# Reading a nanobody interface on an EthD domain protein

The surface this nanobody covers is a helical patch on a bacterial EthD domain-containing protein. It is chemically mixed: greasy isoleucine, methionine and valine side chains lie among serines, glutamines and negatively charged glutamates.

Target sequence: MIKLVYCLTKRYDIDHDSFYRYWLEEHGPLVNSVAEAIGASRYVQSHTILPELNELMIESRGLQAPYDGVTEVWWETISALEQGMSSAAGVEAQEKLIEDEARFIDFSRSRVFMTEEHEIFS

Starting nanobody: EVQLVESGGGLVQAGGSLRLSCAASGFLLSKGITGWYRQAPGKQRVVVASIFTTGYLNYANSVKGRFTISRDNAKNTVYLQMNSLKPEDTAVYYCARWDFDGLKIGISWGQGTQVTVSS

This is the structural model for those sequences.
């Protein structure tokens, strides 16, 4: 399995509650509606919480500010990802997703990358 | 103008070999993800093999160990060496290249080349 990790920073012109509400209630259902077209097997949103604990961890290690959340998307294989990205339905789905992301995500302060999971404990 | 031209298809007996070529113009294959796809009669087009910009290779399980993808950057050409061919490998084979063009995926397809494997 391979996993996309998308570290989100909200747009500065959107308030805190509006960002999380849109992401969960508008963007999430859009992703669900196109999951098959993009070949995705799992989608999870992690909303950033506990700002006081975050500040302690940041200060203790000299880290940068946290992201506003993390999106994770799984594919069974690299071939499933490539199949989704190259299909007509998948291309259309990705264009819709990117357009919707621009409504609430600051692309200039967000990061995306592909990962492979190595489970240490569960 | 972006163009991909496949060649090397044909009729071959099971156990035989073919080498497909895909010559590109209007872009550099080294700057995008390039792959071979195939479409059997009545089925959807599926990925067979791909080569990433870094040279990383990916193969579908059904062809692993029998097919080899390669790229010649000087000729701007990608190849598919197909060995130990089986009747189930019969399909139209397409070369494709994709990359991001700004925020969108840009995909270019060739016209396809027929591969027929007789038993």
């Amino acid at each position: 399995m391979i996993k996309l990790v998308y570290c989100l920073t909200k747009r500065y012109d959107i308030d805190h509650d509006s960002f999380y509400r849109y992401w969960l209630e508008e963007h999430g259902p859009l992703v669900n509606s196109v999951a098959e077209a993009i070949g995705a097997s799992r989608y999870v949103q992690s909303h950033t919480i506990l700002p006081e604990l975050n500040e302690l961890m940041i200060e203790s290690r000299g880290l940068q500010a946290p992201y506003d959340g993390v999106t994770e998307v799984w594919w069974e294989t690299i071939s499933a990802l490539e199949q989704g990205m190259s299909s007509a339905a998948g291309v259309e789905a990705q264009e819709k997703l990117i357009e919707d992301e621009a409504r609430f995500i600051d692309f200039s302060r967000s990061r995306v990358f592909m990962t492979e999971e190595h489970e240490i404990f569960s | 103008e972006v163009q991909l031209v496949e060649s090397g298809g044909g009729l071959v007996q099971a156990g035989g070999s073919l080498r497909l070529s895909c010559a590109a113009s209007g872009f550099l294959l080294s700057k995008g993800i390039t792959g071979w796809y195939r479409q059997a009669p009545g089925k959807q087009r599926v990925v067979v093999a791909s080569i990433f910009t870094t040279g990383y290779l990916n193969y579908a399980n059904s062809v692993k160990g029998r097919f080899t993808i390669s790229r010649d950057n000087a000729k701007n050409t990608v190849y598919l060496q197909m060995n130990s061919l089986k009747p189930e490998d019969t399909a139209v084979y397409y070369c494709a290249r994709w990359d991001f063009d700004g925020l969108k995926i840009g995909i270019s397809w060739g016209q396809g080349t027929q591969v027929t494997v007789s038993s």

Numbering is sequential along each chain, with no antibody scheme applied. The patch runs from the target's Ile78, Ser79, Glu82 and Gln83, through Met85 and Ser86, to Val91, Gln94, Glu95 and Ile98. The nanobody meets it with its framework and two binding loops, CDR2 and CDR3.

Each mutant is built on the running best and compared with it, beginning with the starting nanobody. All structures and outcomes here are computed predictions, untested by experiment.

## I33R+S50N

What happens when Ile33 in CDR1 becomes arginine and Ser50 in CDR2 becomes asparagine?

Result: Predicted binding is reduced, so the starting design stays. Ile33 only grazes the target's Glu82, while Ser50 hydrogen-bonds to it. Arginine looks like a natural partner for glutamate, but both new side chains are larger and may crowd it. The mutant cannot be placed reliably on the target, so its own contacts are unknown.

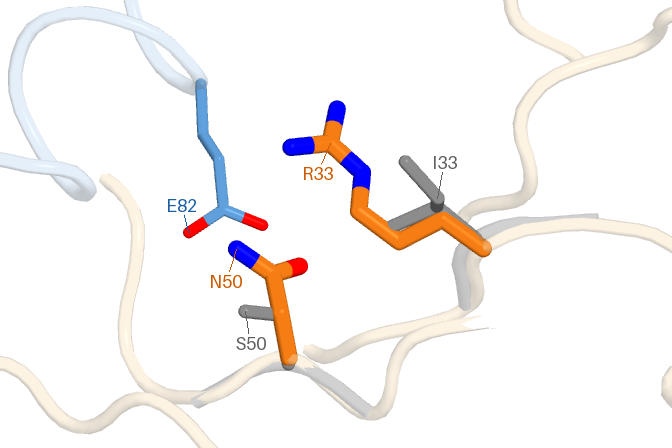
I33R+S50N overlaid on the earlier pose near target Glu82, with old side chains gray, new ones orange and target residues blue. In every panel, a dashed line is a polar contact in that particular model; a bond that most other predictions lack is treated as absent in the text.

## Y59Q+I107N

How do two amides fare, glutamine for Tyr59 in CDR2 and asparagine for Ile107 in CDR3?

Result: The pair is expected to reduce affinity and is dropped. Tyr59 hardly reaches the target's Ser79, whereas Ile107 rests against its Ser86 and Val91. No dependable pose emerges, but losing the nonpolar packing of Ile107 is a plausible cost.

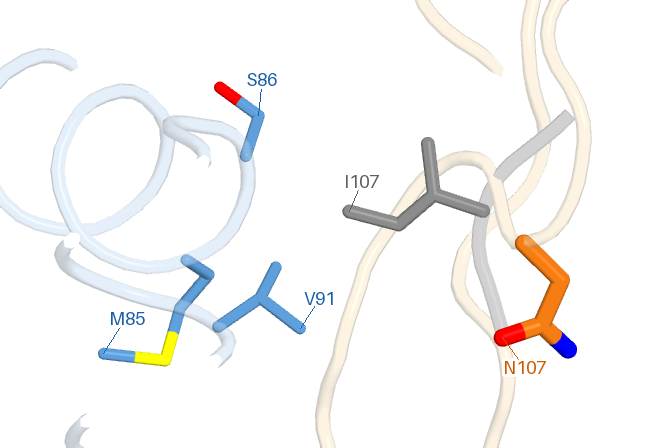
I107N beside target Met85, Ser86 and Val91.

## W98M+I107T

What if CDR3 takes methionine in place of Trp98 and threonine in place of Ile107?

Result: This is computed to be unfavorable, and the starting design remains the running best. Trp98 lies against the target's Met85, and Ile107 against its Ser86 and Val91. Both replacements offer less hydrophobic surface, which may loosen the fit, though the mutant's placement is uncertain.

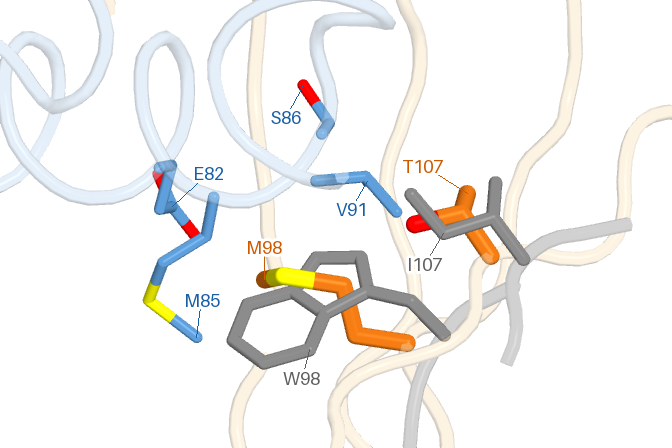
W98M+I107T with target Glu82, Met85, Ser86 and Val91.

## F52Y+W98L

What comes of adding a hydroxyl to Phe52 in CDR2 while replacing Trp98 with leucine?

Result: Predicted binding is improved, and this mutant becomes the running best. Phe52 packs against the target's Ile78 and Glu82. Tyr52 gives up the first contact but keeps the second and adds a hydrogen bond to that glutamate, whose carboxylate is a good acceptor for a hydroxyl. Leu98 still touches the target's Met85, as tryptophan does. The new bond is an attractive explanation, but neither substitution is tested alone.

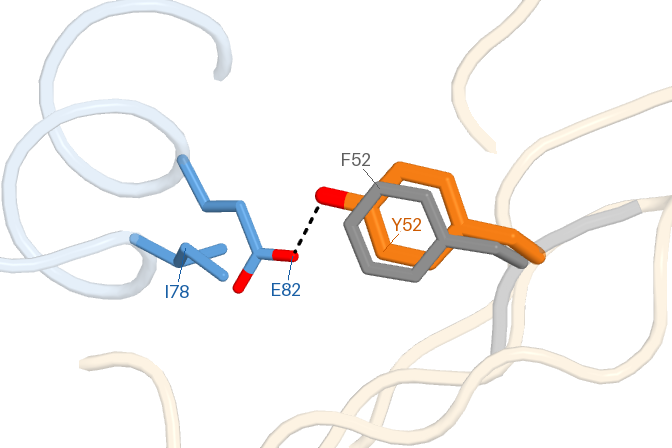
F52Y next to target Ile78 and Glu82.

## Y52H+Y56I

Can histidine and isoleucine stand in for the CDR2 tyrosines at 52 and 56?

Result: A large drop in affinity is expected, so neither is kept. In the running best, Tyr52 bonds to the target's Glu82 and Tyr56 leans on its Ile78. Histidine may be too short to make the same bond, and isoleucine lacks a flat ring. There is no trustworthy pose to check either idea against.

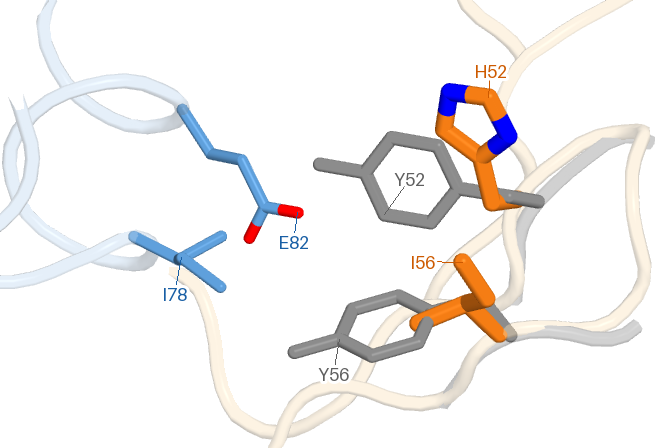
Y52H+Y56I laid over the earlier pose, with target Ile78 and Glu82.

## S50Y+N58S

How does CDR2 respond when Ser50 grows to tyrosine and Asn58 shrinks to serine?

Result: The combination is computed to be strongly unfavorable and is set aside. Ser50 hydrogen-bonds to the target's Glu82, while Asn58 bonds to its Ser79 and Glu82 and touches its Ile78. The new contacts are unresolved, but a bulky ring and a shortened side chain could each disturb this network.

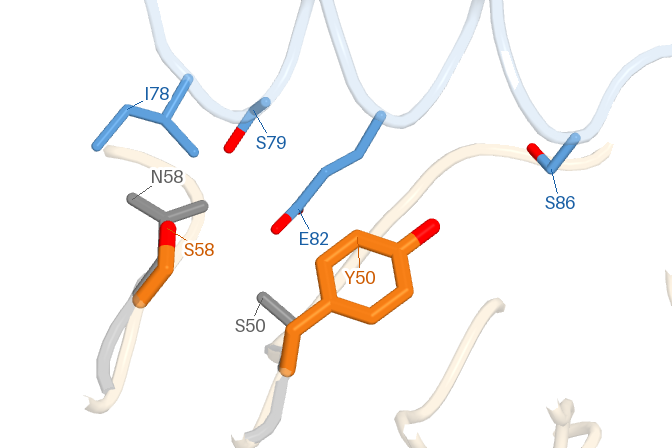
S50Y+N58S on the earlier pose, among target Ile78, Ser79, Glu82 and Ser86.

## L98W+I107V

What follows from returning tryptophan to position 98 and trimming Ile107 to valine?

Result: The pair is expected to enhance affinity, giving a new running best that also retains Tyr52. Where Leu98 touches the target's Met85, Trp98 reaches both Met85 and Glu82. Val107 keeps isoleucine's contact with the target's Ser86, and the binder's framework Tyr37 gains a hydrogen bond to that serine. The broader ring and smaller valine may together let this face settle more snugly.

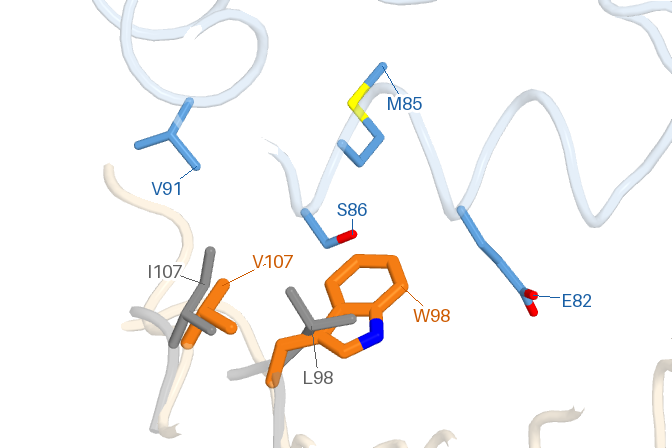
L98W+I107V facing target Glu82, Met85, Ser86 and Val91.

## S50L+N58S

What does leucine at position 50 do alongside serine at 58?

Result: Predicted binding is sharply reduced, and the running best stands. Leucine's side chain cannot reproduce the hydrogen bond from Ser50 to the target's Glu82. Serine probably cannot span the target's Ser79 and Glu82 as Asn58 does. This reasoning rests on chemistry, since the modelled complex is unreliable.

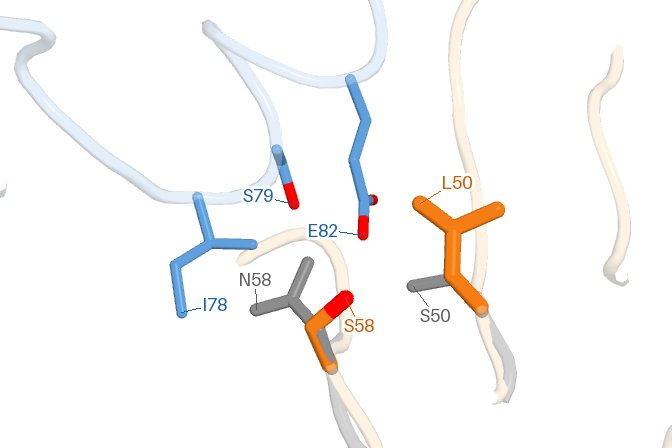
S50L+N58S superimposed on the earlier pose, near target Ile78, Ser79 and Glu82.

## N58Y+Y59W

How does CDR2 handle larger aromatics, tyrosine for Asn58 and tryptophan for Tyr59?

Result: Affinity is expected to fall steeply, so both are left behind. Tyr59 only brushes the target's Ser79, but the compact amide of Asn58 bonds to both that serine and the target's Glu82. A tyrosine is unlikely to match this geometry, although the prediction does not settle where either ring goes.

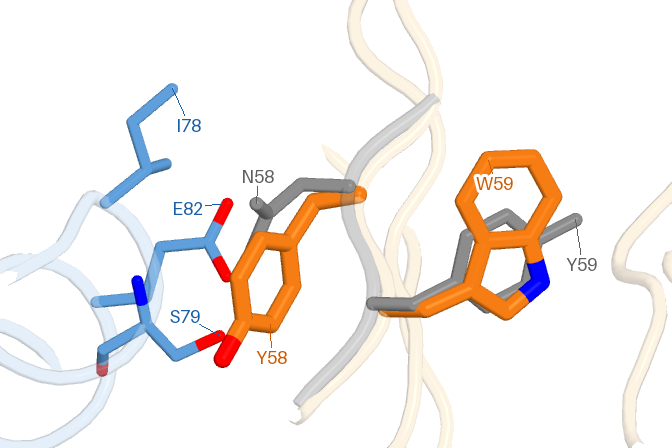
N58Y+Y59W placed on the earlier pose, with target Ile78, Ser79 and Glu82.

## S50R+N58D

What about charges, with arginine at 50 and aspartate at 58?

Result: This mutant is computed to be highly unfavorable and goes no further. Ser50 and Asn58 both hydrogen-bond to the target's Glu82. Aspartate replaces a donor with a negative charge that could repel the glutamate, and arginine may be too long to exploit its complementary charge. No clear binding arrangement is found.

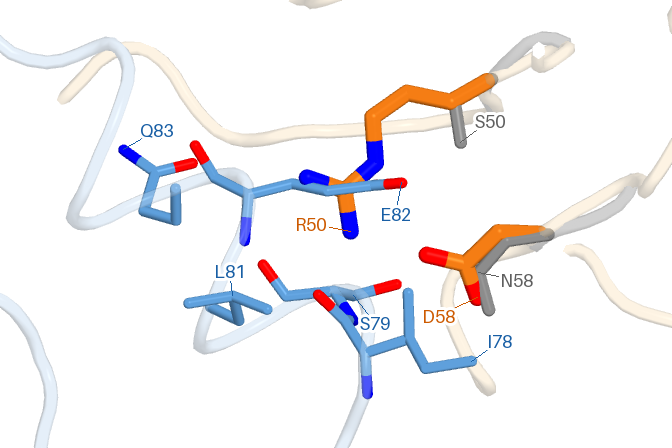
S50R+N58D overlaid on the earlier pose, with target Ile78, Ser79, Leu81, Glu82 and Gln83.

## S50E+Y52R

What if the charges are instead glutamate at 50 and arginine at 52?

Result: Predicted binding is greatly reduced, leaving the running best as it is. Both hydroxyls that bond to the target's Glu82, from Ser50 and Tyr52, are removed. Without a firm pose the cause is an inference: Glu50 would put acid beside acid, and flexible arginine may be a poor substitute for a rigid ring.

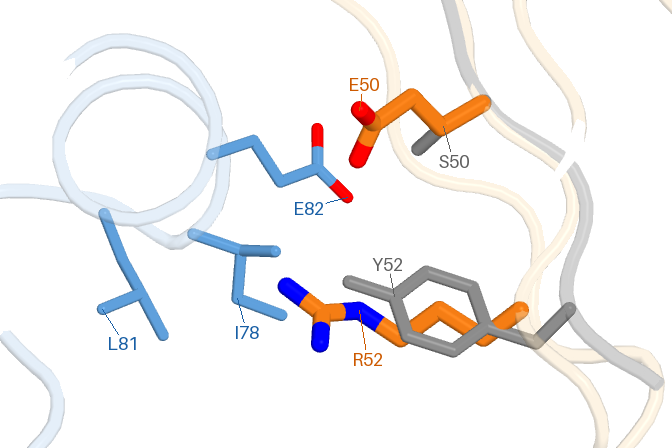
S50E+Y52R on the earlier pose, beside target Ile78, Leu81 and Glu82.

## Y52A+L103Y

How does cutting Tyr52 to alanine combine with tyrosine for Leu103 in CDR3?

Result: The substitutions are expected to reduce affinity substantially and are discarded. Alanine has neither the ring nor the hydroxyl that Tyr52 presents to the target's Glu82. Leu103 makes only glancing contact with the target's Ile98, so a ring there may have little chance to compensate. The mutant's own contacts remain undetermined.

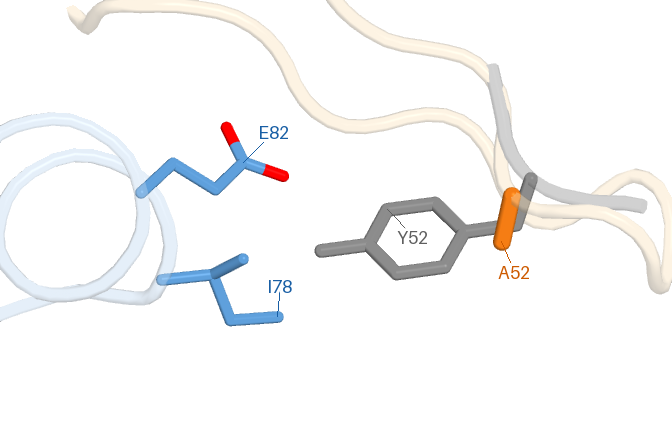
Y52A laid onto the earlier pose, near target Ile78 and Glu82.

## Y56E+N58S

What is the effect of glutamate for Tyr56 together with serine for Asn58?

Result: Computed affinity is far lower, and the running best holds. Both original residues touch the target's Ile78, and Asn58 adds its hydrogen bonds. A charged glutamate is a poor cover for isoleucine, and serine may fall short of asparagine's partners, though no credible pose confirms this.

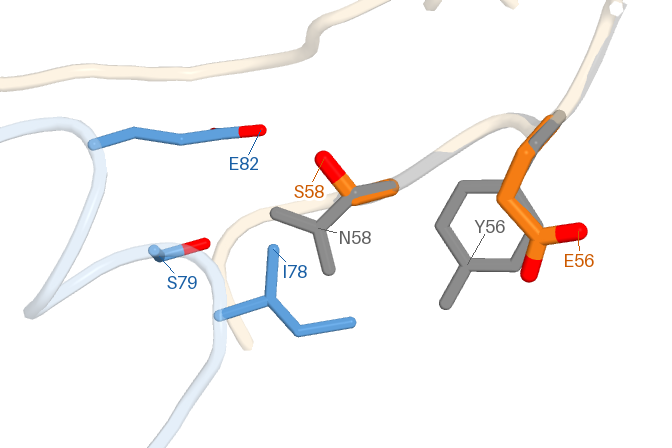
Y56E+N58S superimposed on the earlier pose, with target Ile78, Ser79 and Glu82.

## S50G+I105E

What happens with glycine at position 50 and glutamate for Ile105 in CDR3?

Result: The change is computed to be very unfavorable and is not carried forward. Glycine removes the hydroxyl that bonds to the target's Glu82, while glutamate puts a charge where Ile105 meets the target's nonpolar Met85. Either could be costly, and the complex is too uncertain to say more.

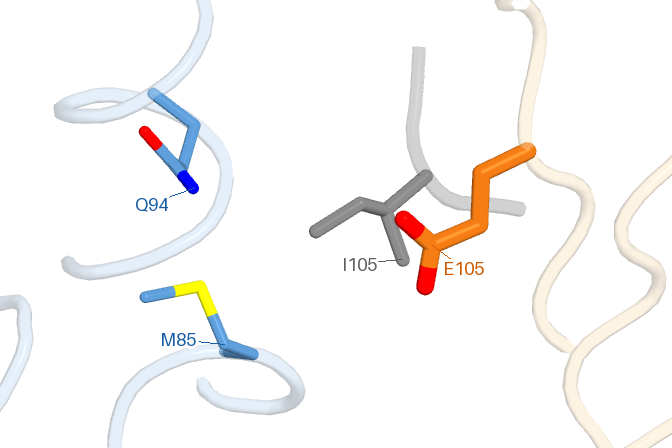
I105E on the earlier pose, next to target Met85 and Gln94.

## Y56F+V107P

What comes of removing the hydroxyl from Tyr56 and turning Val107 into proline?

Result: Predicted binding is improved, making this the running best. Phe56 keeps the contact with the target's Ile78, suggesting that the ring is enough, and Pro107 sits against the target's Ser86 as valine does.

The contacts change elsewhere in CDR3. Ile105 leaves the target's Met85 for its Val91, Gln94 and Glu95. Meanwhile Trp98 loses touch with the target's Glu82, and Lys104 loses a salt bridge to its Glu95. Proline restricts the backbone and might favor this rearranged loop, but the gain belongs to the pair.

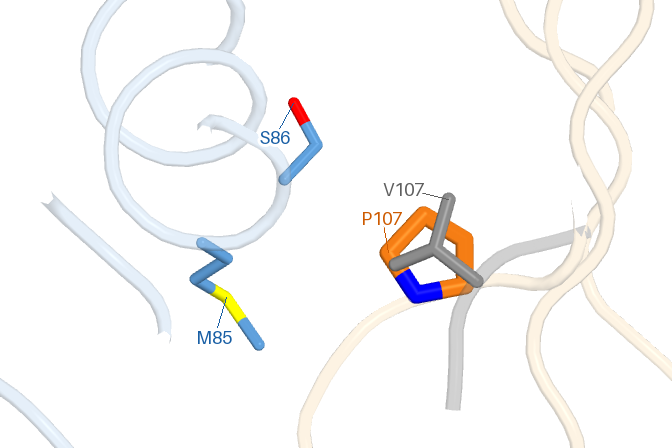
V107P beside target Met85 and Ser86.

## W98L+G106I

How does leucine at 98 fare when Gly106 in CDR3 also becomes isoleucine?

Result: Affinity is expected to decline, so the running best is retained. Leu98 preserves tryptophan's contacts with the target's Met85 and Ser86. Gly106 skims the target's Met85 and Val91, whereas Ile106 finds no lasting partner.

Next door, Ile105 loses the target's Val91, Glu95 and Ile98. The binder's Val47, Tyr52 and Leu103 gain packing against target Gln83, Glu82 and Ile98 respectively, apparently too little to compensate. Replacing glycine may distort the loop, although W98L could contribute too.

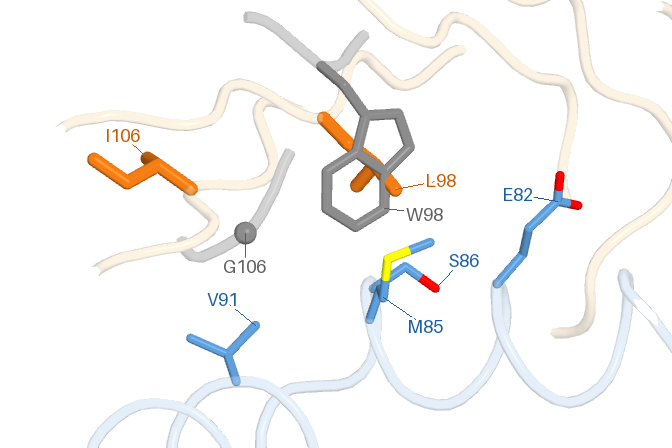
W98L+G106I with target Glu82, Met85, Ser86 and Val91.

## N58V+I105F

What do valine for Asn58 and phenylalanine for Ile105 bring?

Result: The pair is computed to be unfavorable and is not adopted. Val58 still touches the target's Ile78, but the hydrogen bonds to its Ser79 and Glu82 are gone. Ile105 nestles among the target's Val91, Gln94, Glu95 and Ile98, while Phe105 retains only Ile98. Lost polar bonds and a poorer fit may both matter.

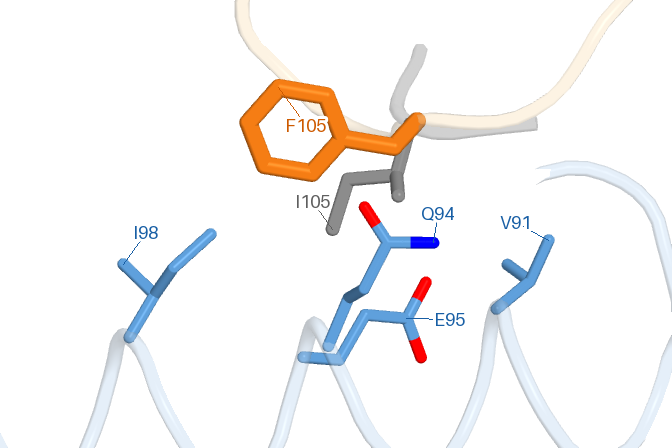
I105F among target Val91, Gln94, Glu95 and Ile98.

## W98I+P107I

What if isoleucine replaces both Trp98 and Pro107?

Result: Predicted binding is reduced, and the running best stays. Ile98 of the binder keeps tryptophan's contact with the target's Met85 but loses Ser86, which Ile107 touches as proline does. The binder's Tyr52 and Phe100 gain packing against target Glu82 and Met85 respectively, yet Ile105 loses the target's Glu95 and Ile98. Tryptophan and proline may therefore help to position the loop between them.

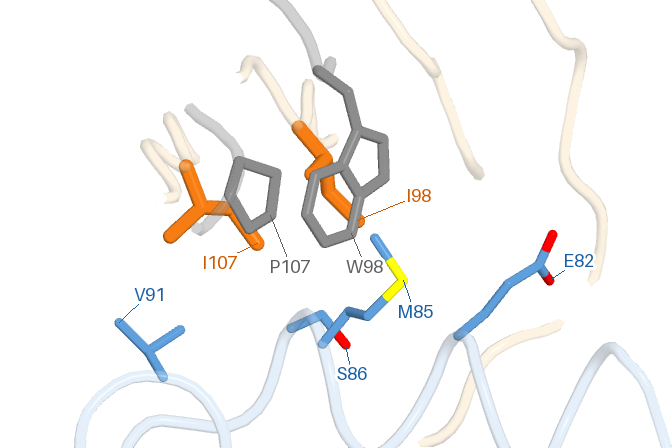
W98I+P107I facing target Glu82, Met85, Ser86 and Val91.

## The final design: F52Y+Y56F+I107P

The best design overall is the mutant produced by Y56F+V107P. It differs from the start at positions 52, 56 and 107, its predicted binding is greatly improved, and its interface is modelled with confidence.

Final sequence: EVQLVESGGGLVQAGGSLRLSCAASGFLLSKGITGWYRQAPGKQRVVVASIYTTGFLNYANSVKGRFTISRDNAKNTVYLQMNSLKPEDTAVYYCARWDFDGLKIGPSWGQGTQVTVSS

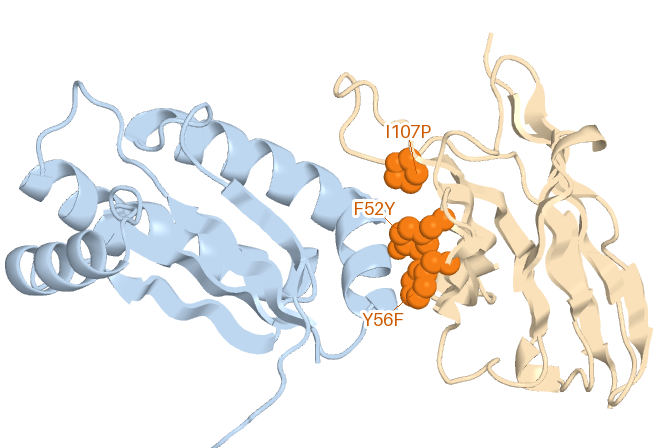
The whole final complex, with the target pale blue, the binder pale orange and side chains that differ from the start as orange spheres.

## What this target wants from a binder

The predictions favor neutral hydrogen-bond donors around the target's Glu82: a small serine at binder position 50, tyrosine at 52 and asparagine at 58, which also bonds to the target's Ser79. An aromatic ring at 56 covers the target's Ile78 without needing a hydroxyl.

In CDR3, they favor well-shaped nonpolar side chains: Trp98 over the target's Met85 and Ser86, Pro107 against that same serine, and Ile105 among the target's Val91, Gln94, Glu95 and Ile98. The framework contributes too, with backbone hydrogen bonds from Arg45 and Val47 to the target's Gln83, and Tyr37 and Trp109 against its Ser86.

Because the substitutions come in pairs, warnings about single positions are tentative. Still, every mutant that replaces Ser50, Tyr52, Asn58 or Ile105 has lower predicted affinity. The predictions also lean against charges in the contacting part of CDR2, polar side chains at 105 or 107, and bulk in place of Gly106.